# Fitting a minibinder to a YqcC family protein

The surface this binder covered in the models was a largely hydrophobic stretch of helices and loops on a YqcC family protein from Gammaproteobacteria. Tryptophan, methionine and leucine side chains lay along the helices, while the loops presented prolines, a phenylalanine and several polar groups.

Target sequence: MSQHLSLLLADIMQALKQAGLYSRQPPSPQAMASSMPFCCDSMPLEQWLQFILIPRLQAMLAAGQPLPNKVAILPMAEQVYAGRDEKIQPLLAAITRLDLCLNKP

The starting design was a helical minibinder of 80 residues: SMTPSEQVFARPTPETIEEFLRDAERFLDELARHPRKGQRGKLLGIAMVLILIQMFYPPFSPEAERAARMIRQALDALAQ

Co-folded model of the target and the binder:
């Protein structure tokens, strides 16, 4: 389980690179310090994946913490990346595998 | 022992989490009853926060279950 999830997370990072969505530097402190990053200022989904979600899941794996079992990242990605060219498809596929892995009972 | 990226979302107070859940739930309920366009950015931001809240609490906790239900509400609204 944990080695499988680690590989899935690495796949998402590689797919971000292949889609041209990988950032070498984290978002600016102003973007990260938004008072309501949840509702008022949206972080781009690819940056949220790269700098927030994946590191959080990696830390949970390293700490042996129980993983969430009702995660739904793919529907968000489909909305965000609608109409993008074929370079996005490996990212959507990697996200699908992550969702399937985390949503197992 | 968190990375700098993780520290941005580390440890909101229980009061801050409850206020967010209440406000987001009210918004999602009102949008479901009176659908309107132009809410995609807000819905995406809400869903991203709810996923992080899920990870902050044990599975099956009241907060995790509430967040999971609200994620489904937000995704349903996005699919409209």
């Amino acid at each position: 389980m944990s080695q499988h999830l680690s590989l899935l997370l690495a796949d998402i990072m590689q797919a971000l690179k292949q889609a041209g969505l990988y950032s070498r530097q984290p978002p600016s402190p102003q973007a990260m310090a938004s008072s309501m990053p949840f509702c008022c200022d949206s972080m781009p989904l690819e940056q949220w994946l790269q700098f927030i979600l994946i590191p959080r899941l990696q830390a949970m794996l390293a700490a042996g913490q129980p993983l969430p079992n009702k995660v739904a990242i793919l529907p968000m990605a489909e909305q965000v990346y609608a109409g993008r060219d074929e370079k996005i498809q490996p990212l959507l596929a990697a996200i699908t595998r992550l969702d399937l892995c985390l949503n197992k009972p | 022992s968190m990375t700098p990226s993780e520290q941005v979302f580390a440890r909101p107070t229980p009061e801050t989490i409850e206020e967010f859940l209440r406000d987001a739930e009210r918004f999602l309920d009102e949008l479901a009853r009176h659908p309107r366009k132009g809410q995609r950015g807000k819905l995406l931001g809400i869903a991203m926060v709810l996923i992080l809240i899920q990870m902050f609490y044990p599975p099956f906790s009241p907060e995790a279950e509430r967040a999971a239900r609200m994620i489904r509400q937000a995704l349903d609204a996005l699919a409209q």

Every structure and effect reported here was computed by a predictive model, not measured. Each round made one substitution in the baseline, the best design so far, and only a predicted improvement was carried forward.

## Round 1: F60H

Binder Phe60 sat in a loop, against target Asn69. The F60H variant showed essentially unchanged predicted binding. Histidine formed a hydrogen bond with Asn69, apparently an even trade for the packing of the phenyl ring.

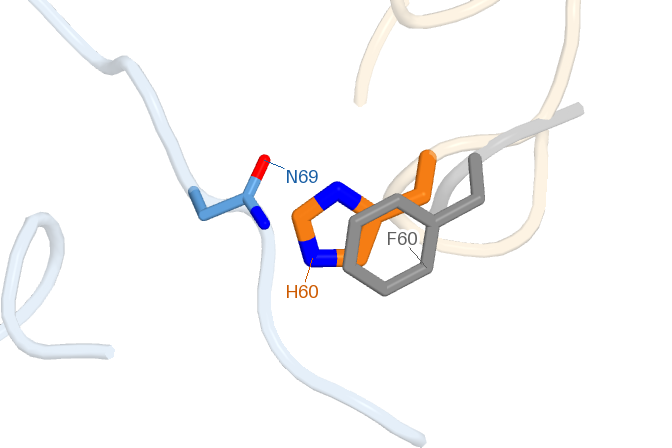
F60H beside target Asn69, with the old side chain in gray, the new one in orange and the target in blue. Dashes in these pictures mark polar contacts in a single prediction; a bond that most other predictions lack is treated as absent in the text.

## Round 2: F56A

On the binder's third helix, Phe56 rested against target Arg56. When F56A was introduced into the baseline, predicted binding held steady. Alanine made no lasting contact with the target, which suggests that the ring had contributed little.

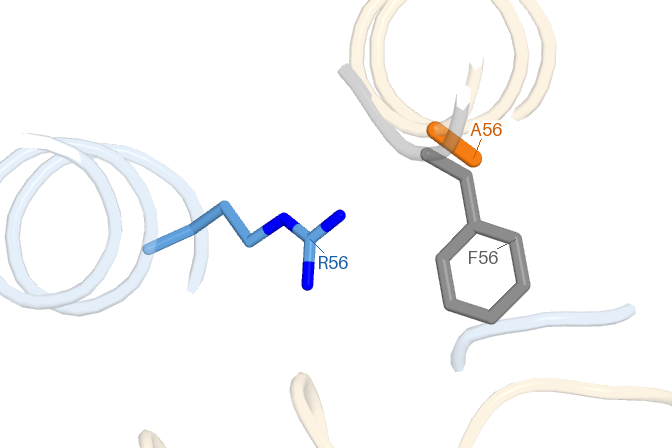
F56A with target Arg56.

## Round 3: E6R

Glu6, on the binder's first helix, had no consistent contact with the target. For the binder carrying E6R, the modelled association was on par with the baseline. Arginine found no partner either, probably explaining why reversing the charge mattered so little.

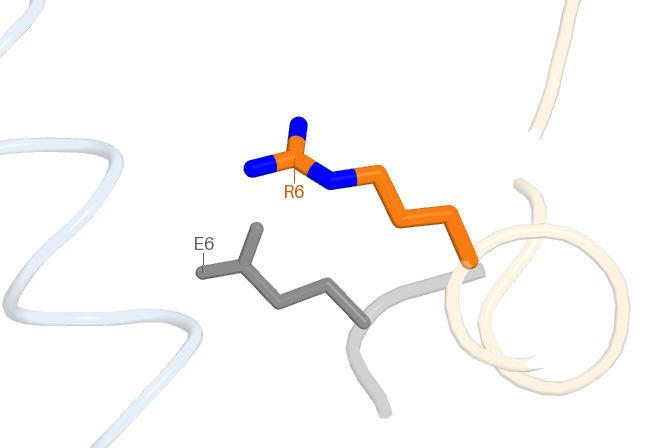
E6R, with the old binder laid onto the new pose and no target residue near enough to draw.

## Round 4: I71L

Ile71, on the binder's fourth helix, only grazed target Ala72. I71L was predicted to make a tighter binder, and the variant became the baseline. Leucine packed against target Val71, and binder Ile51 shifted from target Met76 to Val71 as well. Leucine branches farther from the backbone than isoleucine, which may have let the same hydrophobic bulk fit this loop better.

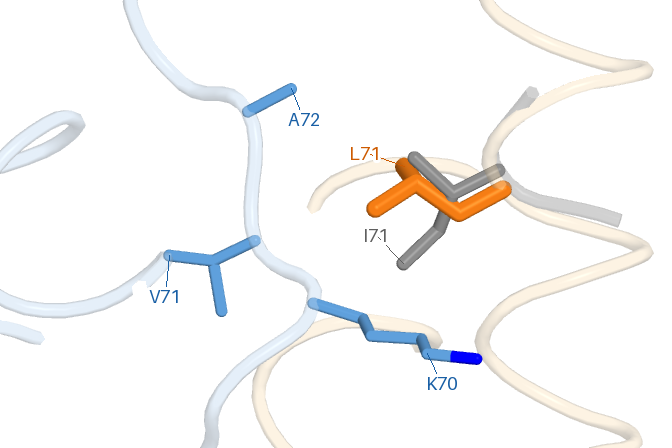
I71L with target Lys70, Val71 and Ala72.

## Round 5: F60D

This substitution put a negative charge where binder Phe60 lay against target Asn69. The F60D variant showed about the same computed binding as the baseline. Aspartate kept no stable contact. Together with the histidine result, this suggested that little depended on touching Asn69 from this loop.

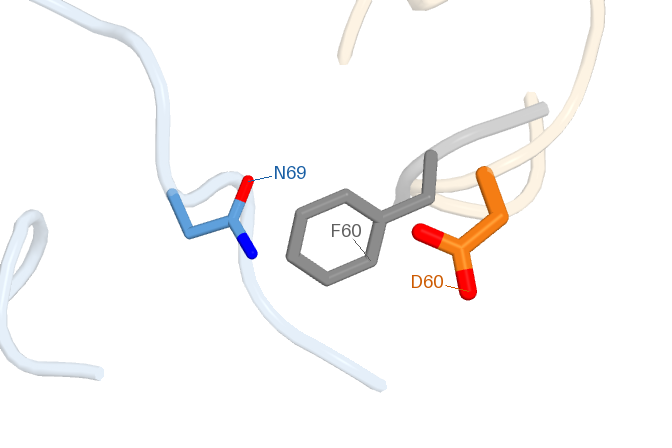
F60D with target Asn69.

## Round 6: M48W

Met48, on the binder's third helix, nestled among target Cys40, Leu45, Trp48 and Met76. When M48W entered the baseline, predicted binding declined sharply. Tryptophan touched all the same residues plus target Pro44, so the contacts alone did not explain the drop. A rigid indole probably fitted poorly in a space to which flexible methionine could adapt.

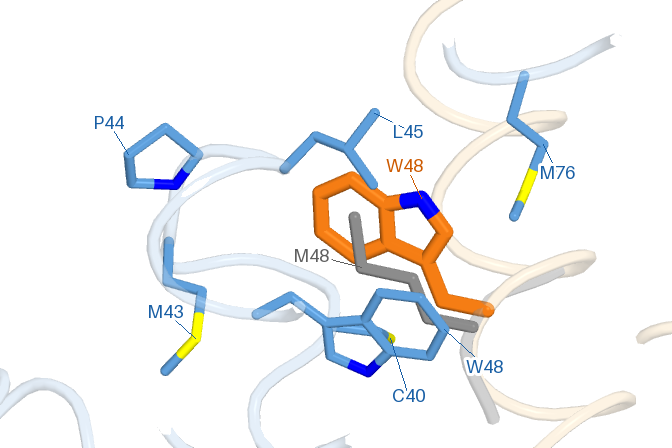
M48W among target Cys40, Met43, Pro44, Leu45, Trp48 and Met76.

## Round 7: F20W

From the binder's second helix, Phe20 leaned on target Met36 and Pro37. With F20W, the computed association matched that of the baseline. Tryptophan retained only Pro37. Elsewhere, binder Leu52 left target Phe38, and binder Glu65 lost its salt bridge to target Lys70. The interface seemed able to absorb these changes.

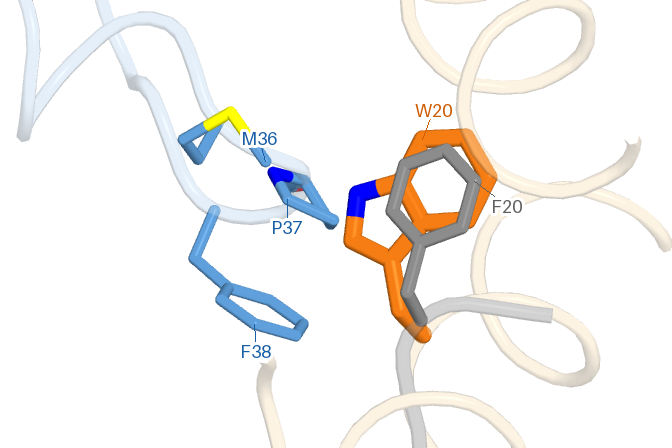
F20W with target Met36, Pro37 and Phe38.

## Round 8: L44N

Leu44, on the binder's third helix, lay against target Met76 and Val80. L44N was expected to make a looser binder than the baseline. Asparagine only brushed those residues, and binder Leu78 lost touch with target Gln79. A polar amide is likely a poor cover for these hydrophobic side chains, which offer little to replace its hydrogen bonds with water.

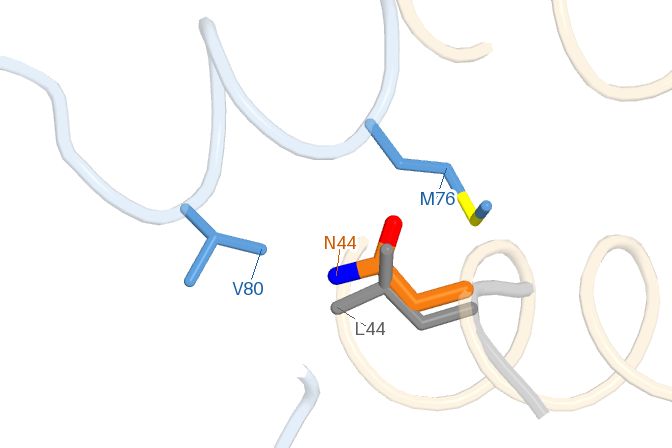
L44N with target Met76 and Val80.

## Round 9: K42A

Lys42, also on the binder's third helix, made glancing contact with target Met36. The K42A variant showed no real change in predicted binding. Alanine had no regular partner on the target, so neither the length nor the charge of lysine appeared necessary.

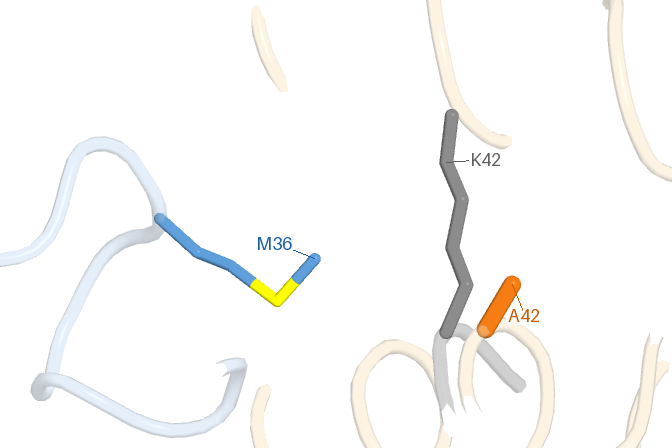
K42A with target Met36.

## Round 10: T16L

Thr16, on the binder's second helix, just reached target Pro37. When T16L was added to the baseline, modelled binding stayed level. Leucine did not settle against the target, and its extra hydrophobic surface presumably went unused.

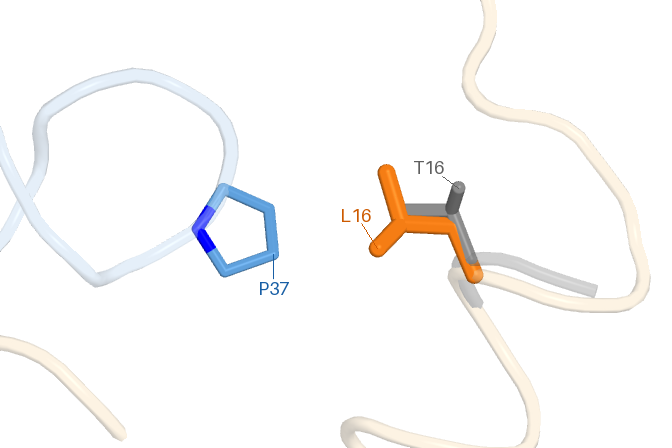
T16L with target Pro37.

## Round 11: L75I

Leu75, on the binder's fourth helix, covered target Pro75. For the binder carrying L75I, the predicted association was comparable to the baseline's. Isoleucine kept Pro75 and also reached target Ala72. Either isomer seemed adequate against the nonpolar proline ring, and the added contact brought no evident benefit.

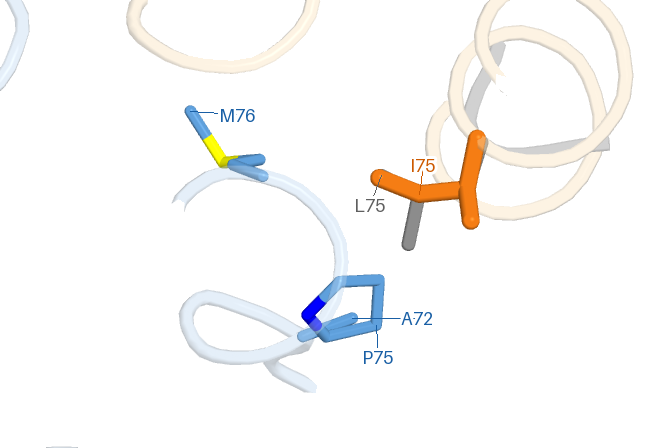
L75I with target Ala72, Pro75 and Met76.

## Round 12: M55Y

Met55, on the binder's third helix, fitted among target Arg56, Leu57, Met60 and Pro68. M55Y was predicted to loosen binding. Tyrosine added packing with target Leu53 and Val71 and a backbone hydrogen bond to Arg56, but neighbouring binder Gln54 lost its hydrogen bond to the backbone of target Lys70. Making room for the ring may have cost more than the new contacts returned.

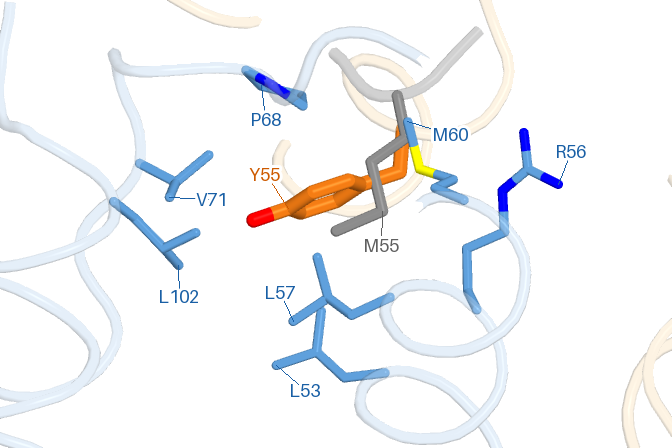
M55Y among target Leu53, Arg56, Leu57, Met60, Pro68, Val71 and Leu102.

## Round 13: K42H

Here histidine replaced binder Lys42, which skimmed target Met36. The K42H variant showed computed binding much like the baseline's. Histidine touched Met36 just as lightly. With lysine, alanine and histidine all faring alike, this position looked peripheral.

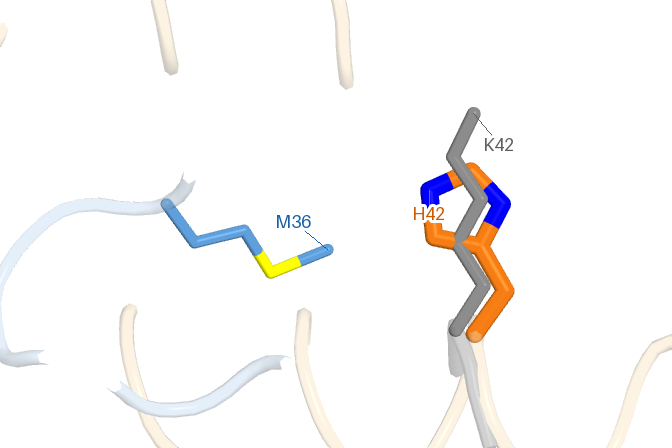
K42H with target Met36.

## Round 14: Q54Y

Gln54, on the binder's third helix, formed a hydrogen bond with the backbone of target Lys70. When Q54Y was introduced, predicted binding declined. Tyrosine lay against target Pro68, Lys70 and Val71 and formed a hydrogen bond with Asn69, but the backbone bond was gone. Binder Met48 also lost target Met76, and binder Met55 lost target Met60. The ring likely gave up a well-placed polar contact while disturbing nearby packing.

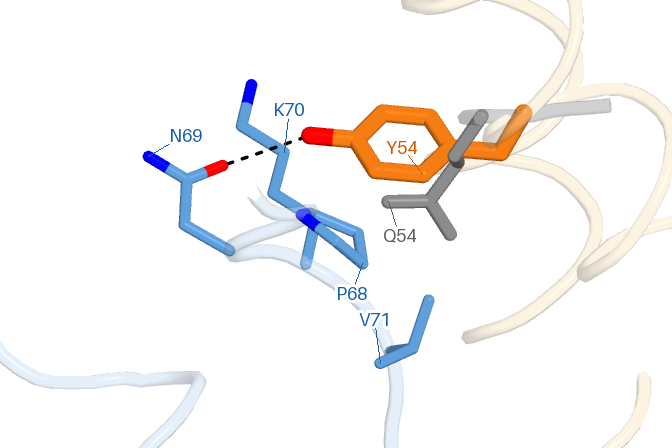
Q54Y with target Pro68, Asn69, Lys70 and Val71.

## Round 15: F56W

In this baseline, binder Phe56 touched target Phe38 as well as Arg56. With F56W, the modelled association was on par with the baseline. Tryptophan made only faint contact with Arg56. Since both shrinking and enlarging the side chain were tolerated, the position probably carried little of the interface.

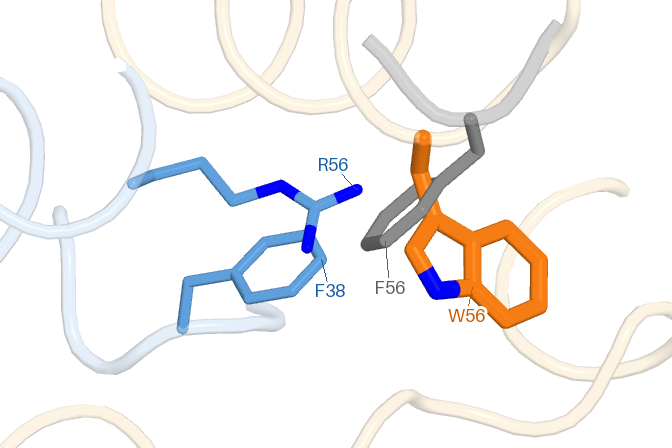
F56W with target Phe38 and Arg56.

## Round 16: P12M

Pro12, in the loop after the binder's first helix, rested on target Phe38. P12M was predicted to tighten binding, and it joined I71L in the baseline. Methionine still packed against Phe38, while the contacts around it changed. Binder Pro4 reached target Pro27 and Phe51, and binder Ser5 formed a backbone-to-backbone hydrogen bond with Phe51. Meanwhile, binder Phe20 left target Pro37, and binder Leu52 and Phe56 left Phe38. Removing proline's constraint on the backbone may have let the first helix settle onto the target.

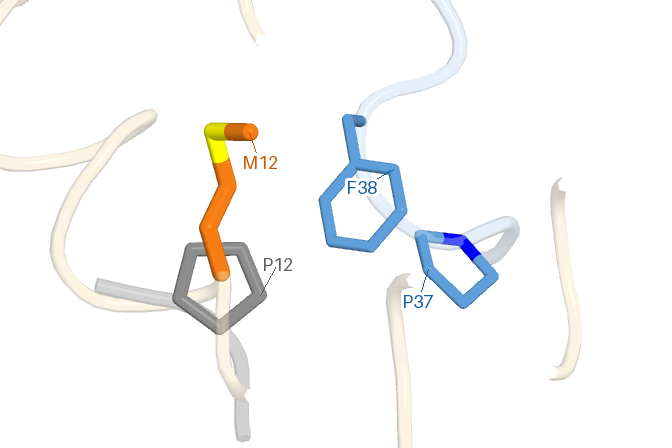
P12M with target Pro37 and Phe38.

## Round 17: A79Y

Ala79, near the end of the binder's fourth helix, lightly touched target Gln79. The A79Y variant showed essentially unchanged predicted binding. Tyrosine packed against target Pro75 and Gln79 and formed hydrogen bonds with target Glu78 and the Pro75 backbone. The contacts did not explain the lack of gain, although water may compete for such bonds at the rim of an interface.

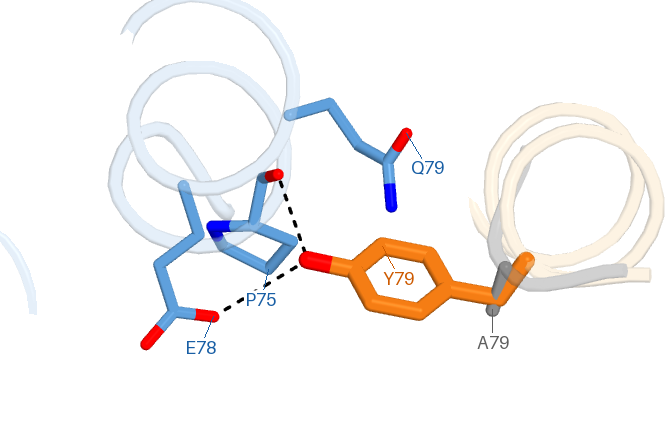
A79Y with target Pro75, Glu78 and Gln79.

## The final design: P12M/I71L

The best design carried P12M/I71L. Its predicted binding was far better than that of the starting design, and its interface was modelled with confidence.

Final sequence: SMTPSEQVFARMTPETIEEFLRDAERFLDELARHPRKGQRGKLLGIAMVLILIQMFYPPFSPEAERAARMLRQALDALAQ

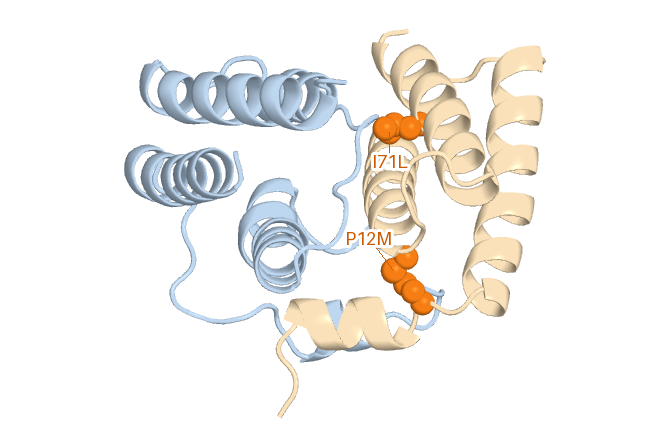
The final complex, with the target in pale blue, the binder in pale orange and the P12M/I71L side chains as orange spheres.

## What this target wants from a binder

The predictions favored a third binder helix with nonaromatic, hydrophobic side chains at three sensitive positions. Leu44 covered target Met76 and Val80, Met48 fitted beside target Leu45 and Trp48, and Met55 lay among target Leu57, Met60 and Pro68. Next to them, binder Gln54 supplied a hydrogen bond to the backbone of target Lys70.

Outside that helix, the models preferred leucine to isoleucine at binder position 71, facing target Val71. They also preferred methionine to proline at binder position 12, beside target Phe38, possibly as much for backbone freedom as for the side chain. Binder positions 6, 16, 20, 42, 56, 60, 75 and 79 tolerated the substitutions tried without benefiting from them.

The predictions disfavored polar asparagine at binder position 44, tyrosine at 54 or 55, and above all tryptophan at 48. Each of those aromatic rings touched more of the target than the residue it replaced, so on this surface the fit of a side chain appeared to matter more than its reach.